Researcher: The target is a response regulatory domain-containing protein from Pseudomonas.

Target sequence: MPYKCWRILIAEDQPYLRSRIEKSLKELGCRRLTTAQSFRELLGLTHYSHEPFEGFELMIINGELLAATGIDPVRFFLSNPQIRHGLIHDARRGQPKAETIYASQQRQLNLIRTLDRQSLDAVLVSLSA

Starting minibinder sequence: SNVRKLTEEQLEDALYAVKHFAKSGEVELALEAFKVLVEQGMKGLLDAIEKIDDEEFREKALEIYEDHERNQ

Predicted structure:
Amino acid sequence: MPYKCWRILIAEDQPYLRSRIEKSLKELGCRRLTTAQSFRELLGLTHYSHEPFEGFELMIINGELLAATGIDPVRFFLSNPQIRHGLIHDARRGQPKAETIYASQQRQLNLIRTLDRQSLDAVLVSLSA
Amino acid sequence: SNVRKLTEEQLEDALYAVKHFAKSGEVELALEAFKVLVEQGMKGLLDAIEKIDDEEFREKALEIYEDHERNQ
């Protein structure tokens, strides 16, 4: 599956949940995982310093990291072309099944209530199609 | 909700976002974060506005700040 070679960014400030997501992705064969434990660290990885350079095929982000800043999730996603796909998990806004909230030919932003291995697998397969 | 009180760390993150996005030319993102700081009553915002080197941001941020002050 092509997603096994993807660079995946996990933006998650809750250590338990961050570890669960990492474990689930590793079980699905993903090995190129980067984590950001705060909004400031996320910005450092996605909005500049790294010239150019390594982008991410997928960003998995806790919706609460954005909520405190007031930033619109779609505008945030679109502001960084180095991130191809986005997946937001948000207990307040998400549905049990992933919902696409933005799409173009090359990029999708999806929203889901809760992540588990089964939902991660479904999203990765869908994005790889 | 729109009245949730933020922690000091969350306020610092919002301020960082204002500076980061204004520096990179993402004025609308900077203004979204700035509005949060105004609503939370953070001190020193006029000084912060003046130090940001983006005229569009400064003009719009000042408008947001003054409008909030008038409607208290």
């Amino acid at each position: 599956m092509p997603y096994k070679c993807w660079r995946i960014l996990i933006a998650e400030d809750q250590p338990y949940l961050r570890s669960r997501i990492e474990k689930s992705l590793k079980e699905l064969g993903c090995r190129r995982l980067t984590t950001a434990q705060s909004f400031r660290e996320l910005l450092g990885l996605t909005h500049y310093s790294h010239e150019p350079f390594e982008g991410f095929e997928l960003m998995i982000i806790n919706g609460e990291l954005l909520a405190a800043t007031g930033i619109d999730p779609v505008r945030f996603f679109l502001s960084n072309p180095q991130i191809r796909h986005g997946l937001i998990h948000d207990a307040r806004r998400g549905q049990p099944k992933a919902e696409t909230i933005y799409a173009s030919q090359q990029r999708q932003l999806n929203l889901i209530r809760t992540l588990d291995r089964q939902s991660l697998d479904a999203v990765l397969v869908s994005l790889s199609a | 909700s729109n009245v949730r009180k933020l922690t000091e760390e969350q306020l610092e993150d919002a301020l960082y976002a204002v500076k980061h996005f204004a520096k990179s030319g993402e004025v609308e993102l900077a203004l979204e974060a700035f509005k949060v700081l105004v609503e939370q009553g953070m001190k020193g915002l006029l000084d912060a506005i003046e130090k940001i080197d983006d005229e569009e941001f400064r003009e719009k941020a000042l408008e947001i700040y003054e409008d909030h002050e008038r409607n208290q």

Modeller: All structures and binding effects here are model predictions, so experiments might show something different.

Researcher: The first candidate puts E28S into the starting binder, our template. What happens?

Modeller: It is less likely to bind, by the model. E28, on the binder's second helix, rests against target R75, and with serine there is no reliable bound structure. A short, neutral side chain may suit that arginine less than a long, acidic one. The template keeps E28.

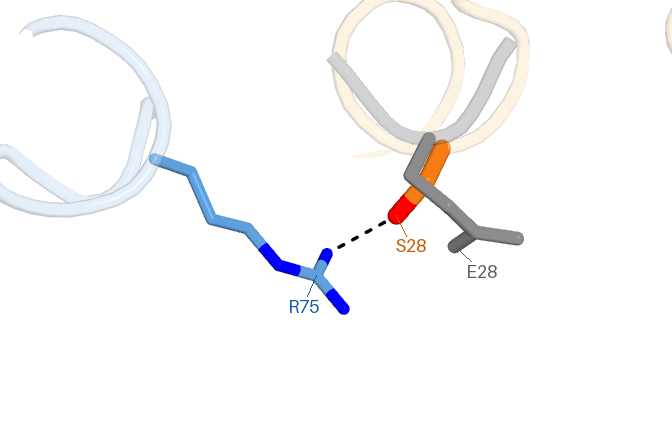
E28S beside target R75, with the old side chain in gray, the new one in orange and target residues in blue. Throughout, dashed lines are the polar contacts of just the one model drawn; the discussion ignores those that don't recur across predictions.

Researcher: What about F21I/L29V?

Modeller: That gives a poorer predicted binder. In the template, F21 on the first helix touches target L43, H47, I71 and F76, while L29 on the second meets target I71 and R75. The candidate cannot be placed with confidence. Smaller, branched side chains may underfill this largely hydrophobic patch, though their effects cannot be separated.

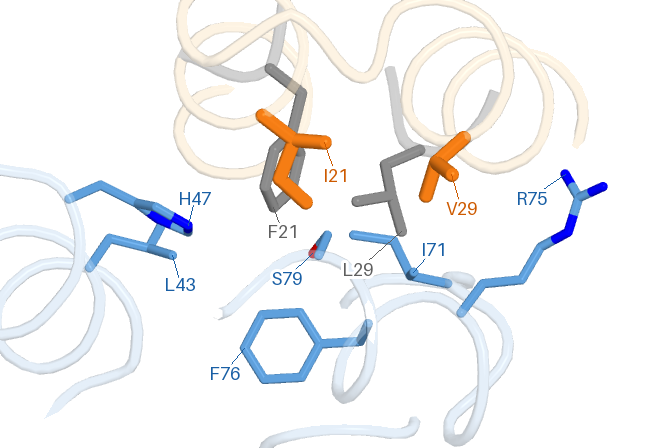
F21I/L29V with target L43, H47, I71, R75, F76 and S79.

Researcher: And L29P/A33I?

Modeller: Binding is less likely, by the model, and the bound arrangement is uncertain. Proline replaces the leucine lying against target I71 and R75, and may distort the binder's second helix. Isoleucine adds bulk where binder A33 only grazes target T69. Either could be responsible.

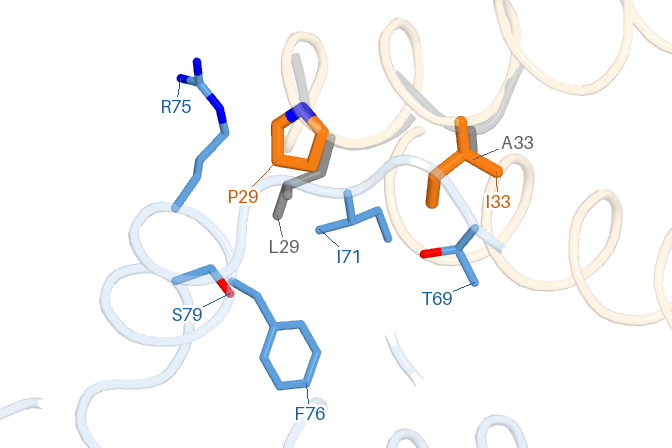
L29P/A33I laid onto the template's pose, with target T69, I71, R75, F76 and S79.

Researcher: How does Y16F/V36I fare?

Modeller: It is a poorer predicted binder, with no dependable pose. Binder Y16 lies against target R40 and L43, and phenylalanine keeps its ring but drops the hydroxyl. Binder V36 brushes target A68, T69 and G70, where isoleucine might crowd. The contacts do not show which change matters.

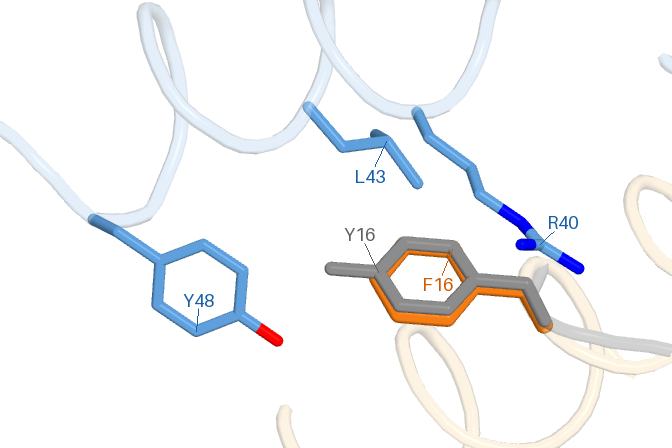
Y16F with target R40, L43 and Y48.

Researcher: What does D13S/E32R do?

Modeller: It makes binding less likely, by the model, and leaves the placement unresolved. Binder D13 sits against target F39. Binder E32 touches target I71, hydrogen-bonds to the backbone of target D72 and forms a salt bridge with target R75. Arginine could turn that attraction into repulsion, while serine may cover less of F39.

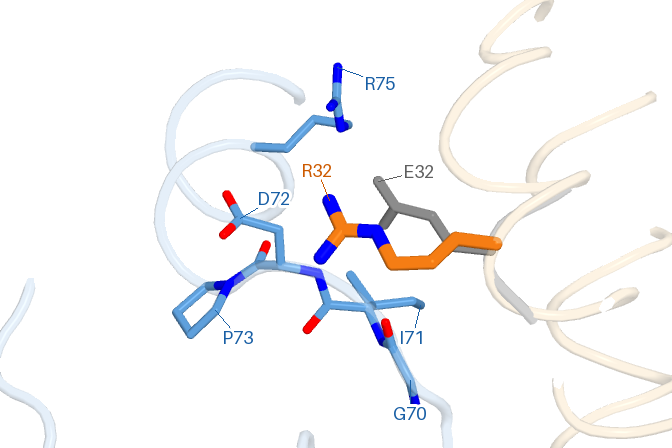
E32R laid onto the template's pose, with target G70, I71, D72, P73 and R75.

Researcher: What about F21Y?

Modeller: This candidate is far more likely to bind, by the model, and becomes the template. Where binder F21 touches target L43, H47, I71 and F76, Y21 keeps only I71. Elsewhere, binder R4 gains a salt bridge with target E64. The added hydroxyl may favor a different seating of the binder, but the local contacts do not explain so large a gain.

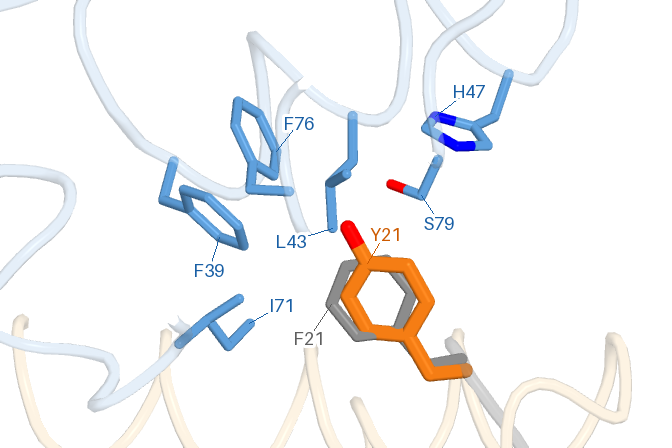
F21Y with target F39, L43, H47, I71, F76 and S79.

Researcher: With Y21 in place, how does E28I/E32K compare?

Modeller: It is a much poorer predicted binder, without a trustworthy pose. Both binder glutamates form salt bridges with target R75 in this template. Isoleucine removes one negative charge and lysine reverses the other, which probably leaves the second helix badly matched to that arginine.

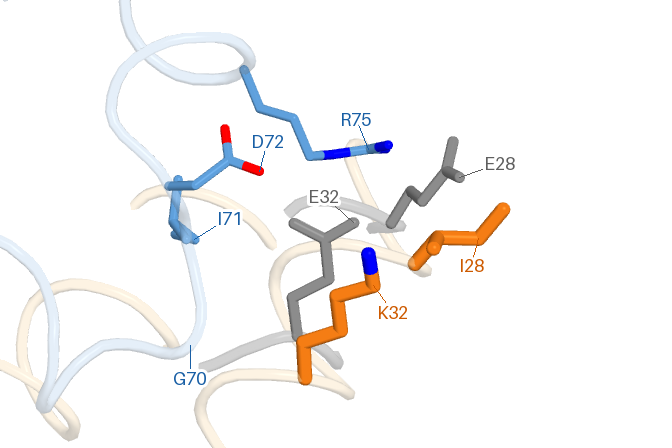
E28I/E32K with target G70, I71, D72 and R75.

Researcher: And H20F/E32M?

Modeller: The pair yields a much better predicted binder, and both substitutions enter the template. Binder F20 keeps the histidine's contacts with target L43 and H47 and also reaches Y48. Binder M32 gives up the salt bridge to target R75 and the backbone hydrogen bond, lying instead against target I71 and D72. Hydrophobic packing plausibly outweighs the lost polar bonds, though neither substitution can take sole credit.

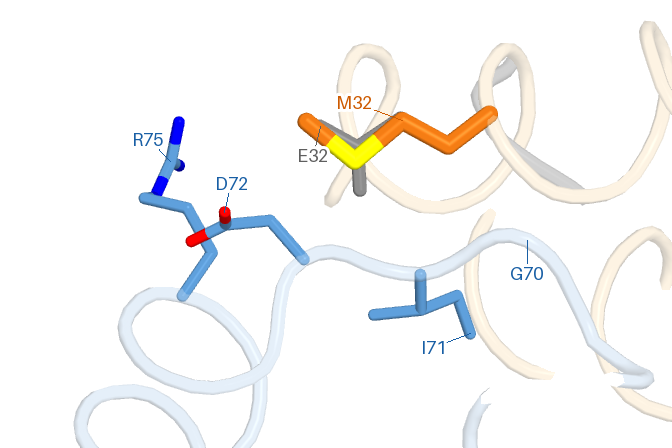
E32M with target G70, I71, D72 and R75.

Researcher: What comes of D13S/A33L?

Modeller: By the model, it is far less likely to bind, and no clear complex emerges. Serine shortens the binder side chain that meets target F39. Binder A33 only skims target T69 and I71, but that need not mean there is room for leucine. Lost packing and crowding are both possible.

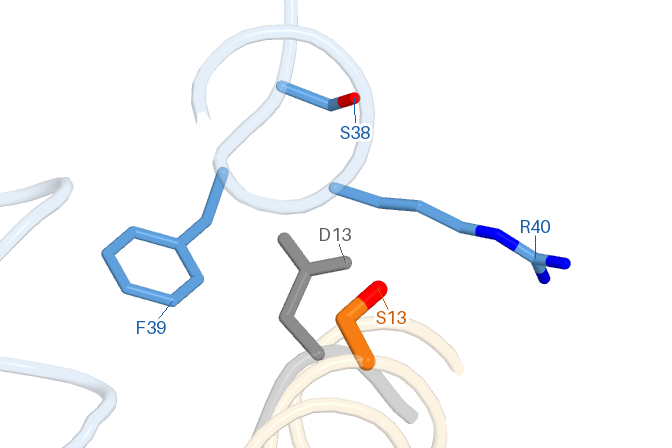
D13S laid onto the template's pose, with target S38, F39 and R40.

Researcher: How about Y16K/L29W?

Modeller: A far poorer predicted binder results, with an uncertain position on the target. Lysine replaces the ring resting on target R40 and L43, bringing positive charge toward an arginine. Tryptophan is much bulkier than binder L29, which meets target R75. Repulsion or a poor fit could account for the drop.

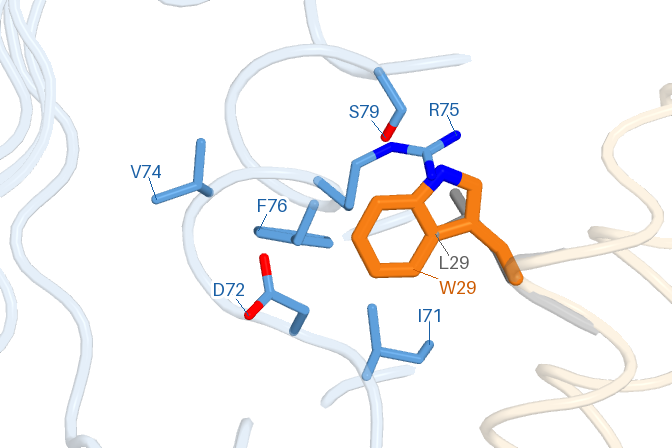
L29W laid onto the template's pose, with target I71, D72, V74, R75, F76 and S79.

Researcher: What happens with R4E/F20H?

Modeller: The model makes it less likely to bind. Binder R4, in a loop near the N-terminus, pairs with target E64 but sits near the like-charged target R92, and E4 pairs with R92 instead. Binder H20 retains target L43 and H47 but loses Y48. Since the loop trades one salt bridge for another, reduced packing at position 20 is a plausible but unproven cause.

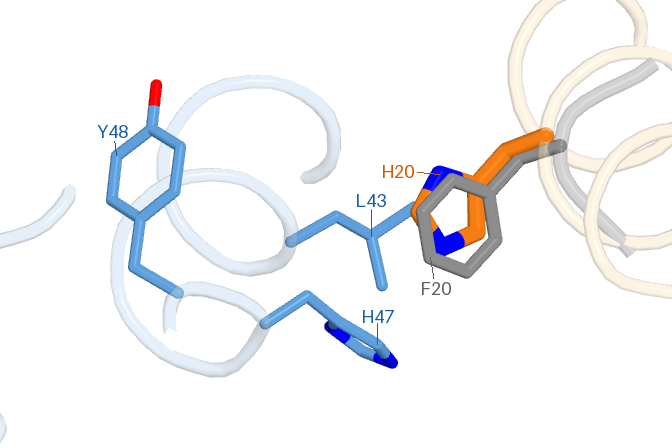
F20H with target L43, H47 and Y48.

Researcher: And E9S/S24R?

Modeller: It is a better predicted binder and becomes the template. Neither original residue, both on the binder's first helix, touches the target steadily. Now S9 hydrogen-bonds to target R40, and R24 lies against target H47. Binder E12 also gains a salt bridge with R40, while binder D13 gains packing against R40 and a hydrogen bond to the backbone of target F39. The helix seems better anchored toward both ends, though each substitution's share is unknown.

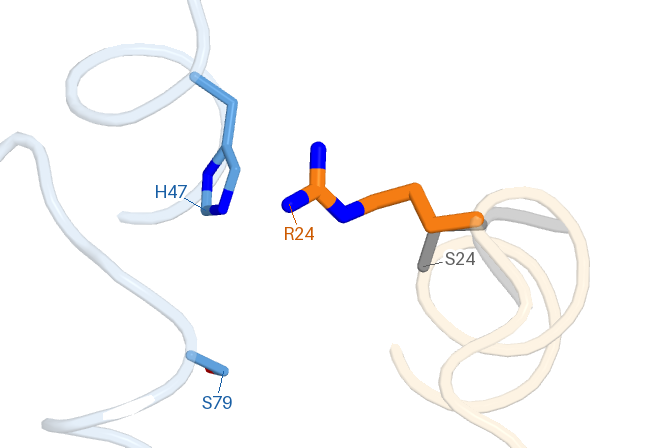
S24R with target H47 and S79.

Researcher: What does V36P do to that template?

Modeller: It lowers the likelihood of binding, by the model. Proline makes the same glancing contacts as valine with target A68, T69 and G70. However, binder E12 loses its salt bridge to target R40, and binder D13 loses its packing and hydrogen bond with target F39. Proline may disturb the second helix enough to shift the first.

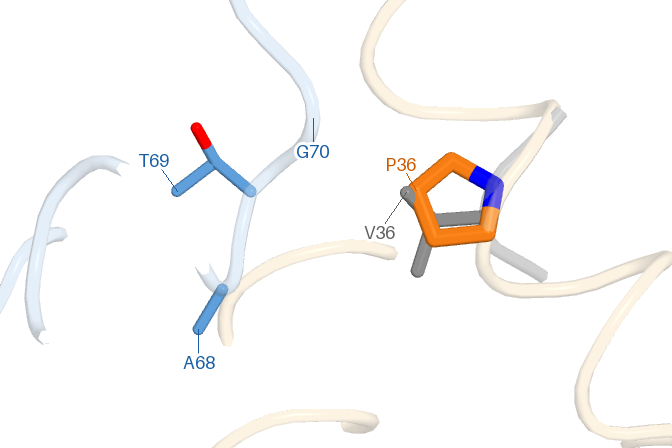
V36P with target A68, T69 and G70.

Researcher: How does Q10I/M32S compare?

Modeller: It is a much poorer predicted binder. Binder Q10 sits against target A68, which I10 hardly reaches. Binder M32 rests on target I71 and D72, whereas S32 only brushes T69, G70 and I71. Binder L6 also leaves A68, and binder E12 swaps its salt bridge with target R40 for a backbone hydrogen bond. Binder L29 picks up I71, but that apparently cannot offset the thinner packing.

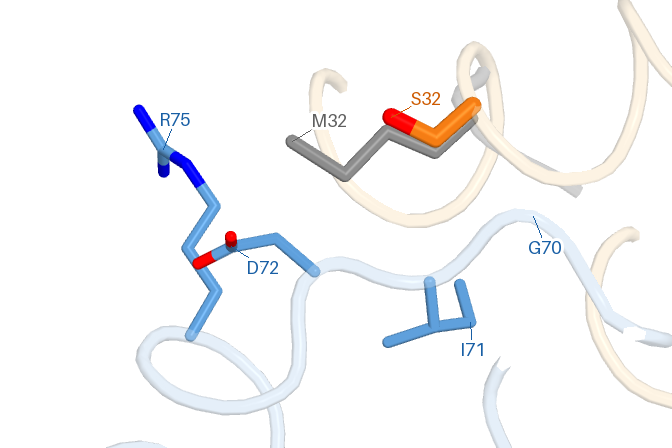
M32S with target G70, I71, D72 and R75.

Researcher: What about S9K/Y21F?

Modeller: Binding becomes far less likely, by the model. Binder K9 loses the serine's hydrogen bond to target R40, whose charge may repel it. The binder's E12 salt bridge and D13 packing with R40 go too, as does the D13 hydrogen bond to target F39. Binder F21 regains target L43, H47 and F76, so touching more residues is no guarantee of a better prediction. Both substitutions may contribute.

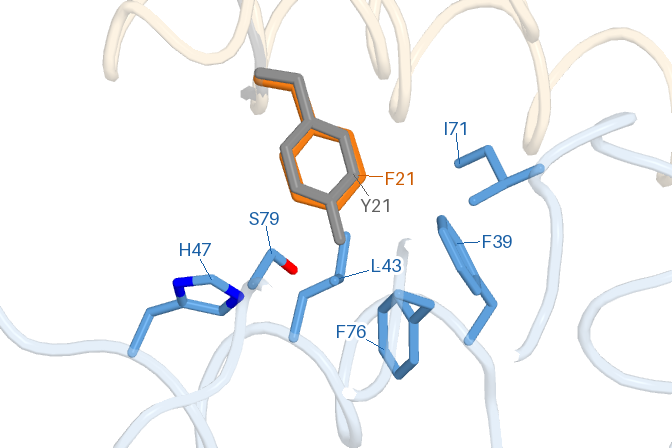
Y21F with target F39, L43, H47, I71, F76 and S79.

Researcher: And R4N/Y21M?

Modeller: This is a far poorer predicted binder, and its placement is unreliable. Neutral asparagine cannot reproduce the salt bridge from binder R4 to target E64, and flexible methionine replaces the tyrosine lying on target I71. The earlier gain from F21Y makes the lost tyrosine a reasonable suspect, but this pair does not isolate it.

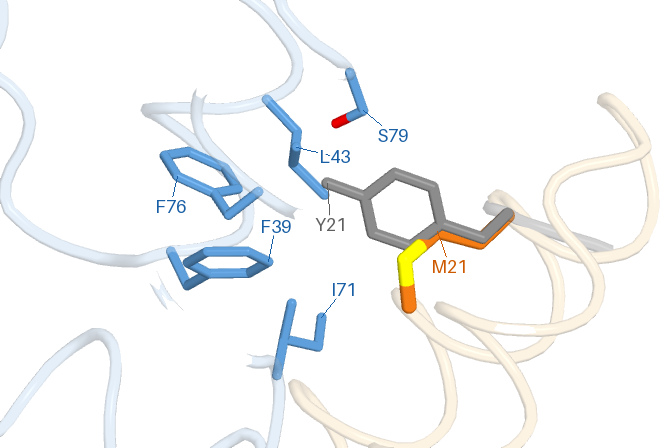
Y21M laid onto the template's pose, with target F39, L43, I71, F76 and S79.

Researcher: What is the result for A17W/E26T?

Modeller: It is much less likely to bind, by the model, with no convincing complex. Binder A17 fits against target F39, where tryptophan may be too large. Binder E26, in the loop between the first and second helices, only grazes target S79. Crowding at position 17 seems likelier, although a loop effect cannot be excluded.

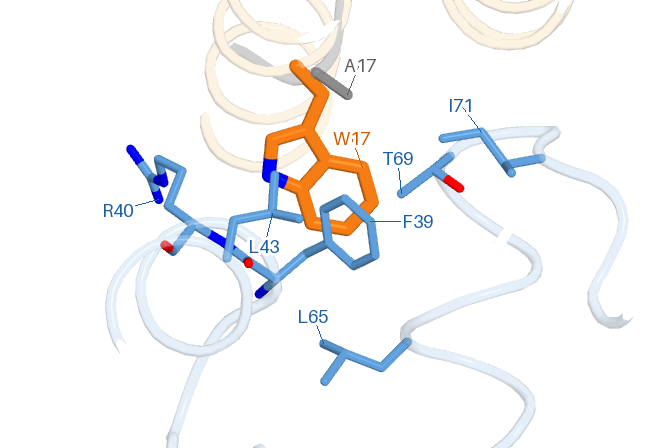
A17W laid onto the template's pose, with target F39, R40, L43, L65, T69 and I71.

Researcher: How does R4D fare?

Modeller: It is about as likely to bind as the template, by the model, and R4 stays. Aspartate trades the salt bridge with target E64 for one with target R92, while binder D13 loses its packing against target R40. Either charge can apparently find a partner here, which also points toward F20H as the cost in R4E/F20H.

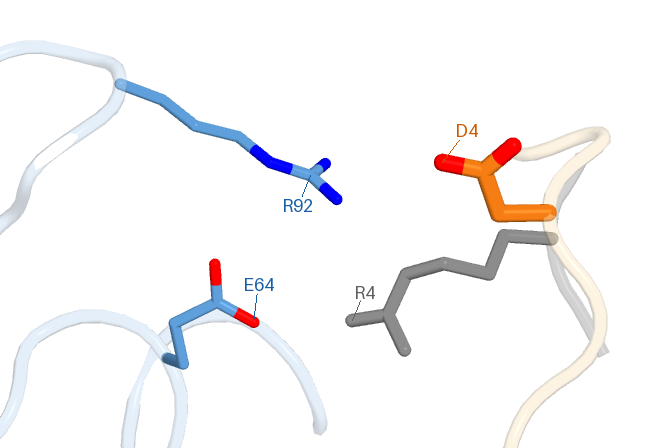
R4D with target E64 and R92.

Researcher: And S9G/M32Q?

Modeller: That candidate is a poorer predicted binder. Glycine removes the serine's hydrogen bond to target R40 and may loosen the helix. Binder E12 loses its R40 salt bridge, and binder D13 loses its R40 packing and its hydrogen bond to target F39. Binder Q32 still touches target I71 and hydrogen-bonds to the backbone of target D72, but is more polar than methionine. Either change could matter.

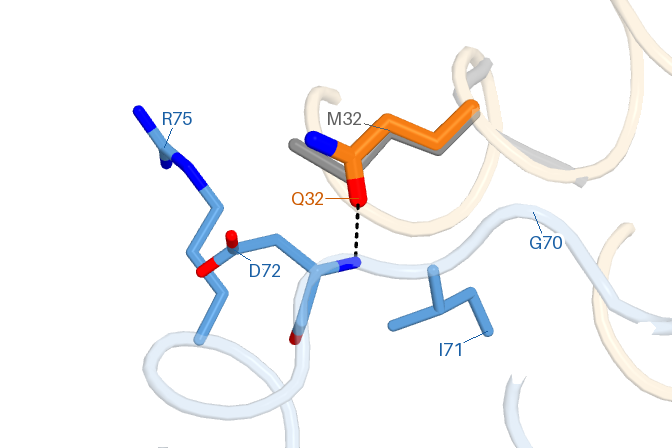
M32Q with target G70, I71, D72 and R75.

Researcher: Which design ranks highest overall?

Modeller: The template carrying E9S/H20F/F21Y/S24R/E32M. By the model, it is far more likely to bind than the start, and its interface is predicted with confidence.

Final sequence: SNVRKLTESQLEDALYAVKFYAKRGEVELALMAFKVLVEQGMKGLLDAIEKIDDEEFREKALEIYEDHERNQ

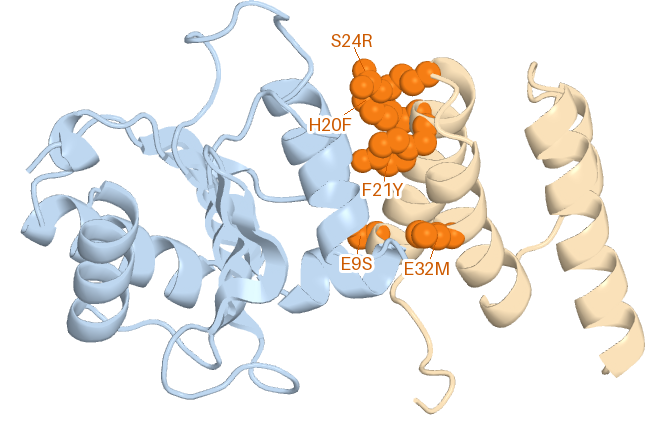
The whole final complex, with the target in pale blue, the binder in pale orange and side chains that differ from the start as orange spheres.

Researcher: What does this target want from a binder?

Modeller: Along the binder's first helix, the predictions favor small, polar S9 and acidic E12 and D13 around target R40, with compact A17 against target F39. Aromatic Y16 and F20 cover target L43, and F20 and R24 meet target H47. Tyrosine at binder position 21, against target I71, has the clearest support from a single substitution.

On the second helix, they favor acidic E28 and aliphatic L29 beside target R75, with long, hydrophobic M32 and small A33 against target I71. Binder L6 and Q10 cover target A68, while binder position 4 accepts arginine or aspartate.

The predictions disfavor proline in the second helix, positive charge at binder positions 9, 16 and 32, added bulk at 17, 29 and 33, and serine at 13, 28 and 32. Most of these preferences come from paired substitutions, so they are less certain for any one position.